Biochemist: What surface does the nanobody cover on this DUF995 domain-containing protein from Paracoccaceae? Here are the sequences, each numbered sequentially, without antibody numbering.

Target: MTMRKALLAALLALPLPALAEGGKPLTAEEFDTLTRGKVMDTWSFGSIYGVEKFLPGGRSIWEDERGCMYGTWEQVGEMICFTYEDDPSTPDCWTYFDTGDGGLSAQFNGDPSVEPIYLKPSNHAMTCNEYLGA

Starting nanobody: QVQLQESGGGLVQPGGSLRLSCAASGRTDGIYAMSWFRQAPGKEREFVATARWSSDRTFYADSVQGRFTVSRDNAKNTVYLQMNSLKPEDTAVYYCAILKLSGRLLIPAYWGQGTQVTVSS

Computed backbone of the complex, before any changes:
């Protein structure tokens, strides 16, 4: 990130408003507004490991080196929970936060001890076919 | 079962260099990446660098970008970490890990025992 060398080493040189980054979990409406229609690269442990496309109606497509996985998401409490066709009995639940730069961060099961993921807008099309389905 | 063996740690002065190695043995199918982590006393273990196993892609923590270089030798199931311009803040036990995909998470599935790096005058 970037960038801002003028920012102070303020807290170690950061802009103070941006340091606060909006530490509230996103609601489903906010999440949908920030993600719908986008393809997002997913980062963990400093590395891109998957890509997700968010479609209208709470649908999503996940792609990694294993191929395409089709799913839906819904709000459960303060989390956004995804159910994918390959493991429909085990939802993946996340607490999402807006990073303020077009991206998001998320905590698996709201658990800060798990390495967070980061979603960043992608420049490339997913290889998965949106039209295949039931 | 996979065993990971780190080597190359030691004591070095600020500005110096070290090269770490990590060799994997046993069943090594399904490796997504081999990665380096470190843990300083009293702190949580943190990511340092990753080498993807099936491509030439590499990734680095911001704190080491430009100073550390990760590389791999798939024939030897080995990952390396070249550490240049070392600072006292780099003092830690360095751990090698094999990363695998589990569902839609990237997880460190196997860990080495660690090698100590100490940067001190």
């Amino acid at each position: 990130m970037t960038m801002r060398k003028a920012l102070l080493a303020a807290l170690l040189a950061l802009p103070l408003p941006a340091l606060a980054e909006g530490g509230k979990p996103l609601t489903a409406e906010e999440f949908d507004t920030l993600t719908r229609g986008k393809v997002m690269d997913t980062w963990s442990f400093g590395s891109i490991y998957g890509v997700e496309k968010f479609l209208p109606g709470g649908r999503s497509i996940w792609e990694d080196e294993r191929g395409c996985m089709y799913g839906t998401w819904e709000q459960v409490g303060e989390m956004i929970c995804f159910t994918y066709e390959d493991d429909p009995s085990t939802p993946d639940c996340w607490t999402y936060f807006d990073t303020g730069d077009g991206g998001l961060s998320a905590q698996f099961n709201g658990d800060p001890s798990v390495e967070p993921i980061y979603l960043k807008p992608s420049n490339h099309a997913m290889t998965c076919n949106e039209y295949l389905g039931a | 079962q996979v065993q990971l063996q780190e080597s190359g740690g030691g004591l070095v002065q600020p500005g110096g260099s070290l090269r770490l190695s990590c060799a994997a043995s046993g069943r090594t199918d399904g490796i997504y990446a081999m990665s380096w982590f470190r843990q300083a006393p009293g702190k949580e273990r943190e990511f340092v660098a990753t080498a993807r196993w099936s491509s030439d892609r590499t990734f680095y923590a911001d704190s080491v970008q430009g100073r550390f270089t990760v590389s791999r030798d798939n024939a030897k199931n080995t990952v390396y970490l070249q550490m240049n311009s070392l600072k006292p803040e780099d003092t830690a036990v360095y751990y090698c890990a094999i990363l695998k995909l589990s569902g839609r998470l990237l997880i460190p599935a196997y860990w080495g025992q660690g090698t100590q790096v100490t940067v001190s005058s």

Structural biologist: It covers strands bearing the target's aromatic Y49, W62, Y84, W94 and F108, bordered by loops carrying F45 and the charged D64, E65 and R66. All structures and binding outcomes here are computed, not measured. Each candidate is compared with the template, the best design so far.

Biochemist: Does F59N, in the binder's CDR2, bring stronger predicted binding?

Structural biologist: No, it about matches the template, which stays. Phenylalanine rests against the target's S47; asparagine touches both S47 and G46, apparently an adequate substitute in this setting.

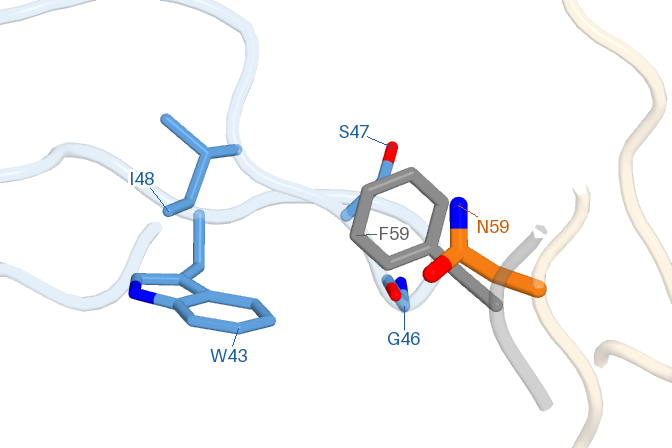
F59N, old side chain gray and new orange, with target W43, G46, S47 and I48 in blue. Only one of the repeated predictions is pictured each time, with dashes for its possible hydrogen bonds; only those that persist from model to model count as bonds in the text.

Biochemist: Quick check on R104H in CDR3: gain, loss or wash?

Structural biologist: A predicted loss. Arginine lies against the target's W62 and Y84 and forms salt bridges with D86 and D92. Histidine keeps the aromatic contacts and adds M69, but replaces the bridges with a hydrogen bond to D92. Shorter and mostly neutral, it probably suits this acidic patch less well.

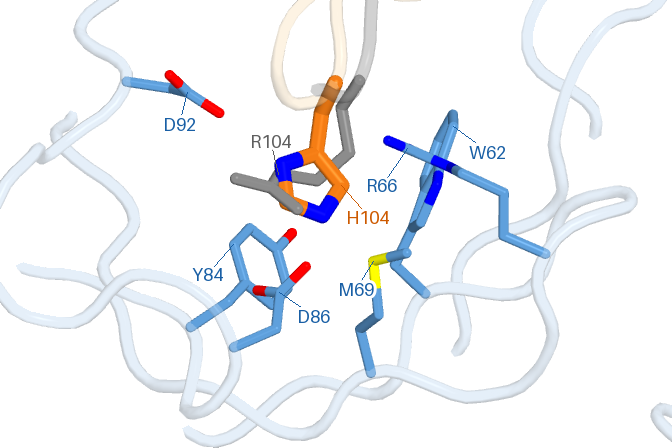
R104H with target W62, Y84, D86 and D92.

Biochemist: Does L105Y, next along CDR3, compromise recognition?

Structural biologist: Yes, in the prediction. Leucine nestles against the target's W94 and F108. Tyrosine keeps only W94 and the pose shifts, suggesting that its larger, polar-tipped ring fits poorly.

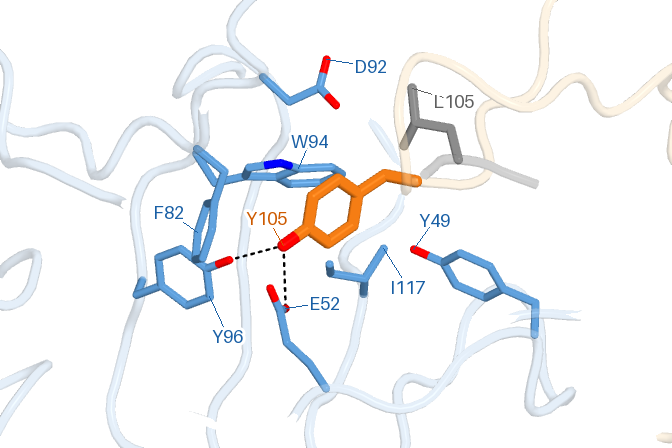
L105Y with target Y49, D92, W94 and I117.

Biochemist: Is S54R in CDR2 expected to strengthen binding?

Structural biologist: Yes, and it enters the template. Serine has no consistent target contact, whereas the long, positive arginine reaches the target's E65 to form a salt bridge. The binder's R104 also gains a bridge to target D87.

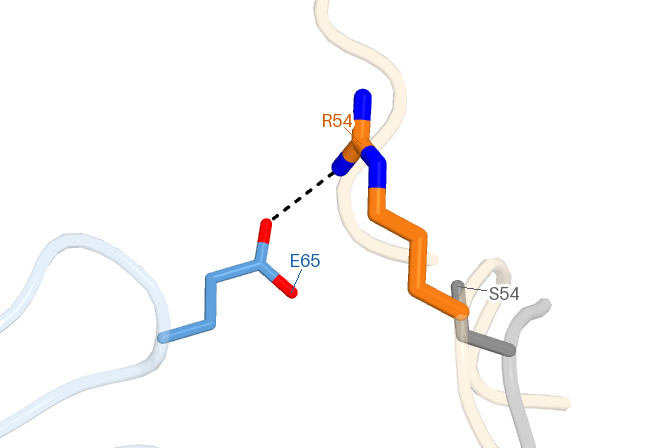
S54R with target E65.

Biochemist: I31R in CDR1 together with F59W: gain, loss or wash?

Structural biologist: A computed loss. Position 31 goes from no stable contact to grazing the target's E65. F59 touches target S47 and I48 in this template, but tryptophan retains only I48. The pose shifts, and despite new contacts elsewhere, the binder's Y32 leaves target Y49 and E65. Either edit could be responsible.

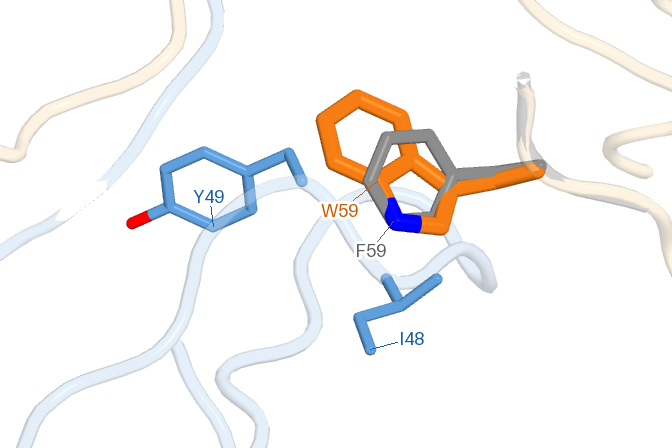
F59W with target I48 and Y49, the old binder superimposed on the new pose.

Biochemist: Do L99M and L101I, both in CDR3, compromise recognition?

Structural biologist: No, predicted recognition improves, and both carry forward. Flexible methionine reaches the target's F45, where leucine had no lasting contact. At 101, isoleucine keeps target Y49 and D64 but gives up E65. The added hydrophobic contact may help, though this pair alone cannot assign credit.

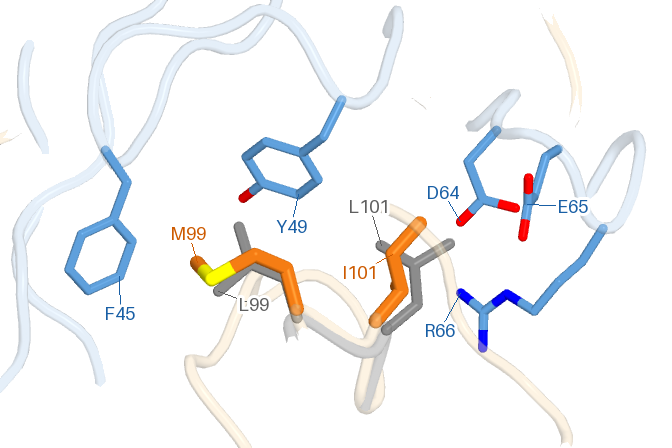
L99M and L101I with target F45, Y49, D64, E65 and R66.

Biochemist: Does the reversal I101L give stronger modelled binding?

Structural biologist: No, it is about level, so I101 stays. Both side chains meet the target's Y49 and D64. Leucine adds R66, while the binder's Y32 loses a hydrogen bond to the target's I48 backbone. Since either isomer serves, M99 probably supplied the preceding gain.

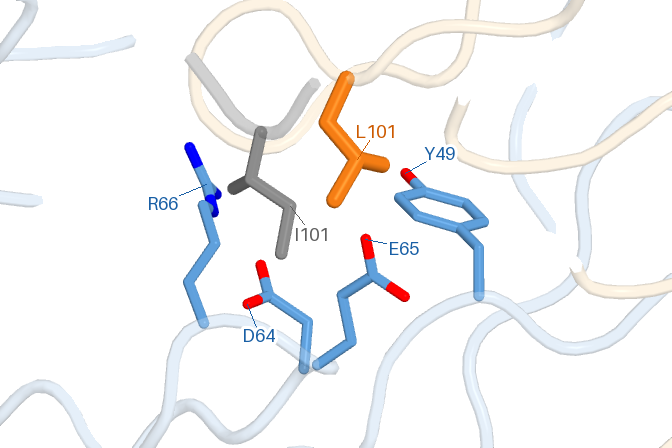
I101L with target Y49, D64, E65 and R66.

Biochemist: And R52I in CDR2: gain, loss or wash?

Structural biologist: A predicted gain, making this the template. Arginine's salt bridge to the target's E65 disappears, and isoleucine only brushes target I48. The binder's T50 now contacts and hydrogen-bonds to target S47, while its L106 leaves target F45. With R54 already pairing with E65, R52 may have been redundant, though the contacts don't fully explain the improvement.

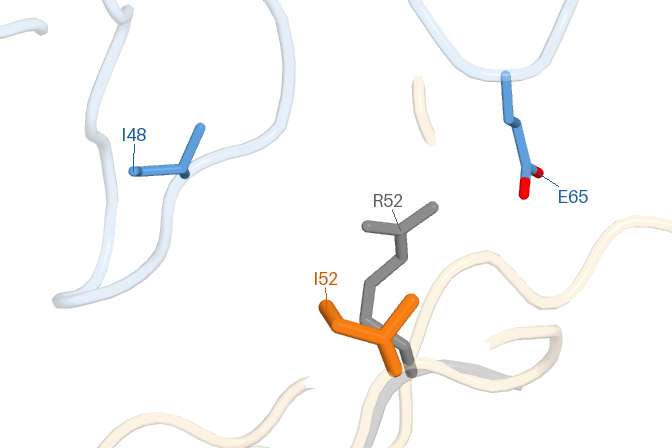
R52I with target I48 and E65.

Biochemist: Does L105P compromise recognition?

Structural biologist: Yes, severely, by prediction. Proline still touches the target's W94 and F108, as leucine does, but the neighboring binder R104 loses its salt bridge to target D87 and hydrogen bond to S89. Proline's constrained backbone may distort the loop.

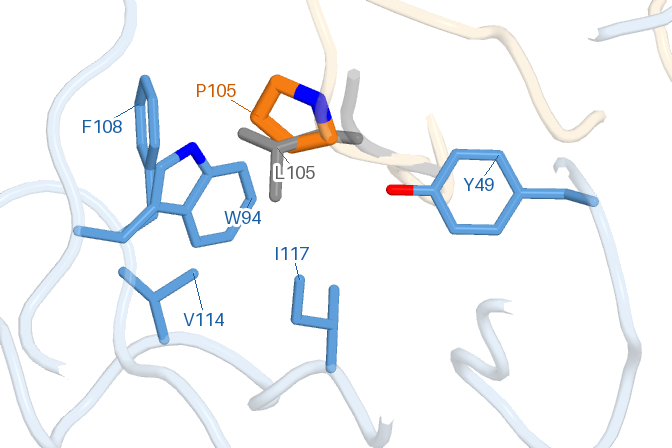
L105P with target Y49, W94 and F108.

Biochemist: Does Y32S in CDR1, combined with L105V, strengthen predicted binding?

Structural biologist: No, it weakens sharply. In the template, Y32 hydrogen-bonds to the target's I48 backbone and lies against Y49 and E65, while L105 meets target W94 and F108. The candidate has no reliable modelled placement, so its contacts are unknown. Both side chains shrink, plausibly leaving gaps, but their effects cannot be separated.

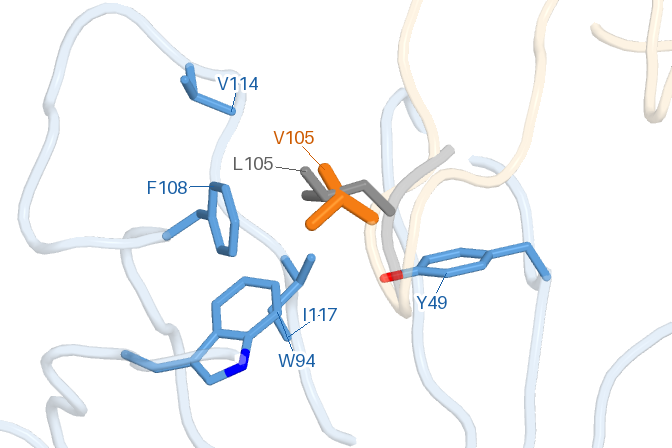
L105V with target Y49, W94 and F108.

Biochemist: What about R104D: gain, loss or wash?

Structural biologist: A large computed loss. Aspartate keeps the backbone hydrogen bond to the target's Y49 and touches W94, but loses arginine's contacts with W62, Y84 and S89 and its bridges to D87 and D92. It also puts negative charge beside D92. Together with histidine's result, this suggests the site needs both reach and positive charge.

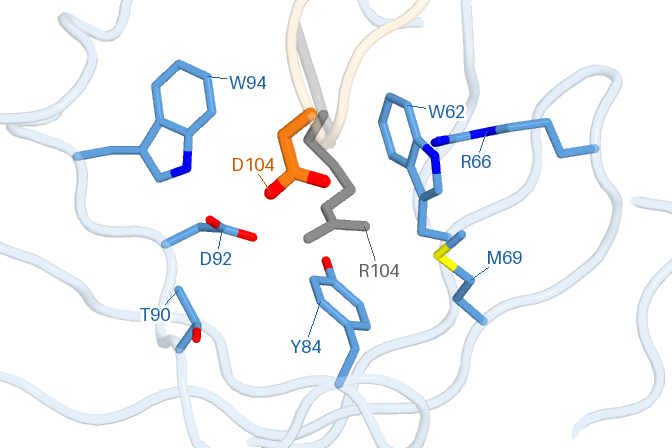
R104D with target W62, Y84, D92 and W94.

Biochemist: Does F59I compromise recognition?

Structural biologist: Yes, predicted recognition suffers badly. Phenylalanine now spans the target's W43, S47 and I48, whereas isoleucine only skims the last two. The binder's T50 also loses target S47, and its F47 loses target F45. Asparagine was tolerated in the starting design, so a ring isn't always essential; perhaps it matters more in this template, or isoleucine's branching fits badly.

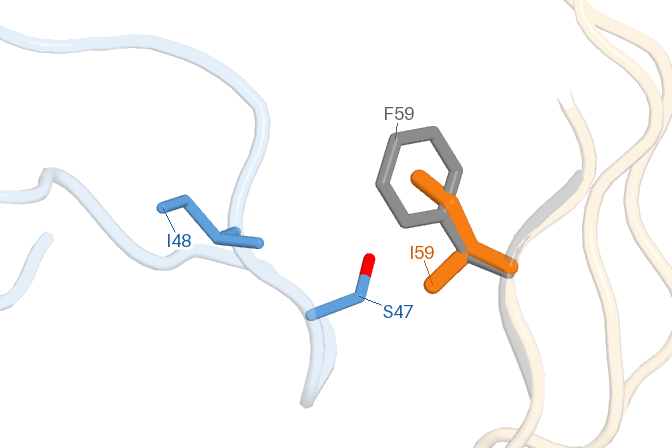
F59I with target S47 and I48, the old binder overlaid on the new pose.

Biochemist: Should Y32V with T50Q, in CDR1 and CDR2, bind more strongly?

Structural biologist: No, modelled binding is far weaker. Valine loses tyrosine's hydrogen bond to the target's I48 and its contact with Y49, scarcely reaching E65. Glutamine keeps threonine's hydrogen bond to target S47 but not its close packing. Losing the ring and hydroxyl could be costly, though neither edit is isolated.

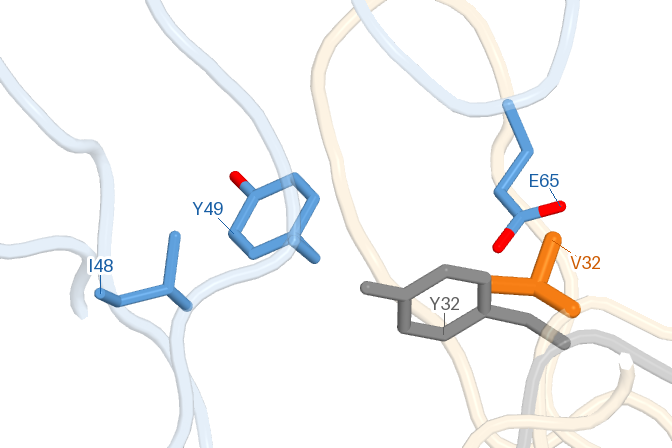
Y32V with target I48, Y49 and E65.

Biochemist: F59L plus I101Q: gain, loss or wash?

Structural biologist: A large predicted loss, with no trustworthy pose to inspect. Leucine replaces the ring that meets the target's W43, S47 and I48, and polar glutamine replaces a hydrophobic side chain against Y49 and D64. Either might undermine packing.

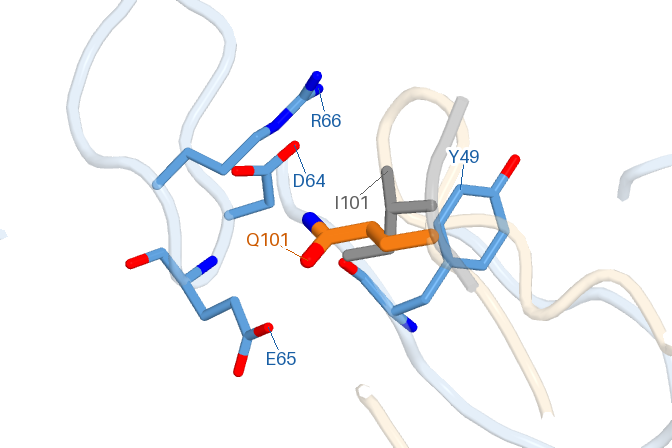
I101Q with target Y49, D64, E65 and R66, the variant overlaid on the earlier design's pose.

Biochemist: Do L105I and L106D in CDR3 compromise recognition?

Structural biologist: Yes, heavily in the prediction, and the binder's placement is uncertain. In the template, L105 meets the target's W94 and F108, and L106 meets S44 and Y49. Isoleucine changes the branching, and aspartate brings charge to a position beside an aromatic ring. Both are plausible causes.

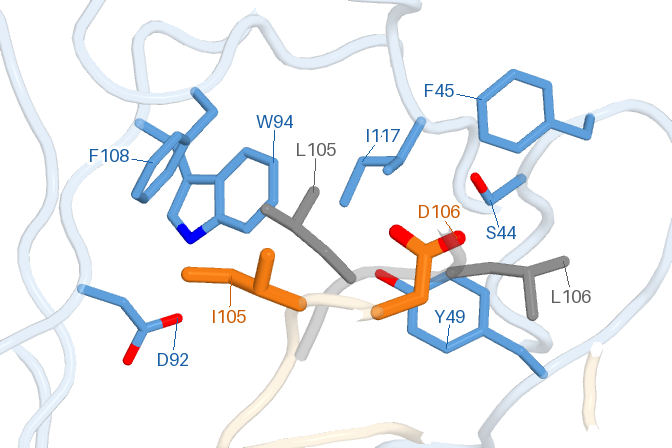
L105I and L106D with target S44, Y49, W94 and F108.

Biochemist: Which design comes out best overall?

Structural biologist: The one carrying R52I, S54R, L99M and L101I. Its predicted binding is far better than the start's, and its interface is modelled with confidence.

Final nanobody: QVQLQESGGGLVQPGGSLRLSCAASGRTDGIYAMSWFRQAPGKEREFVATAIWRSDRTFYADSVQGRFTVSRDNAKNTVYLQMNSLKPEDTAVYYCAIMKISGRLLIPAYWGQGTQVTVSS

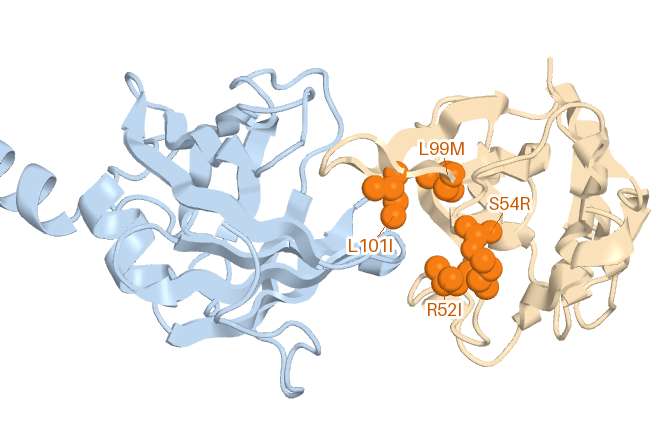
The whole final complex, target pale blue and binder pale orange, with side chains that differ from the start as orange spheres.

Biochemist: So what does this target want from a binder?

Structural biologist: The predictions favor a CDR3 with arginine at 104, lying against the target's aromatics and reaching its aspartates, and leucine at 105 against target W94 and F108. They favor methionine at 99, joining binder F37, F47 and P108 around target F45, and accept leucine or isoleucine at 101. In CDR2, they favor arginine at 54 for target E65, isoleucine over arginine at 52 once R54 is present, and keeping phenylalanine at 59. The binder's Y32, T50 and L106 look worth preserving, though they change only in paired edits.

The predictions argue against histidine or aspartate at 104, tyrosine or proline at 105, and isoleucine at 59. More tentatively, they discourage shrinking Y32 or putting polar side chains at 101 and 106.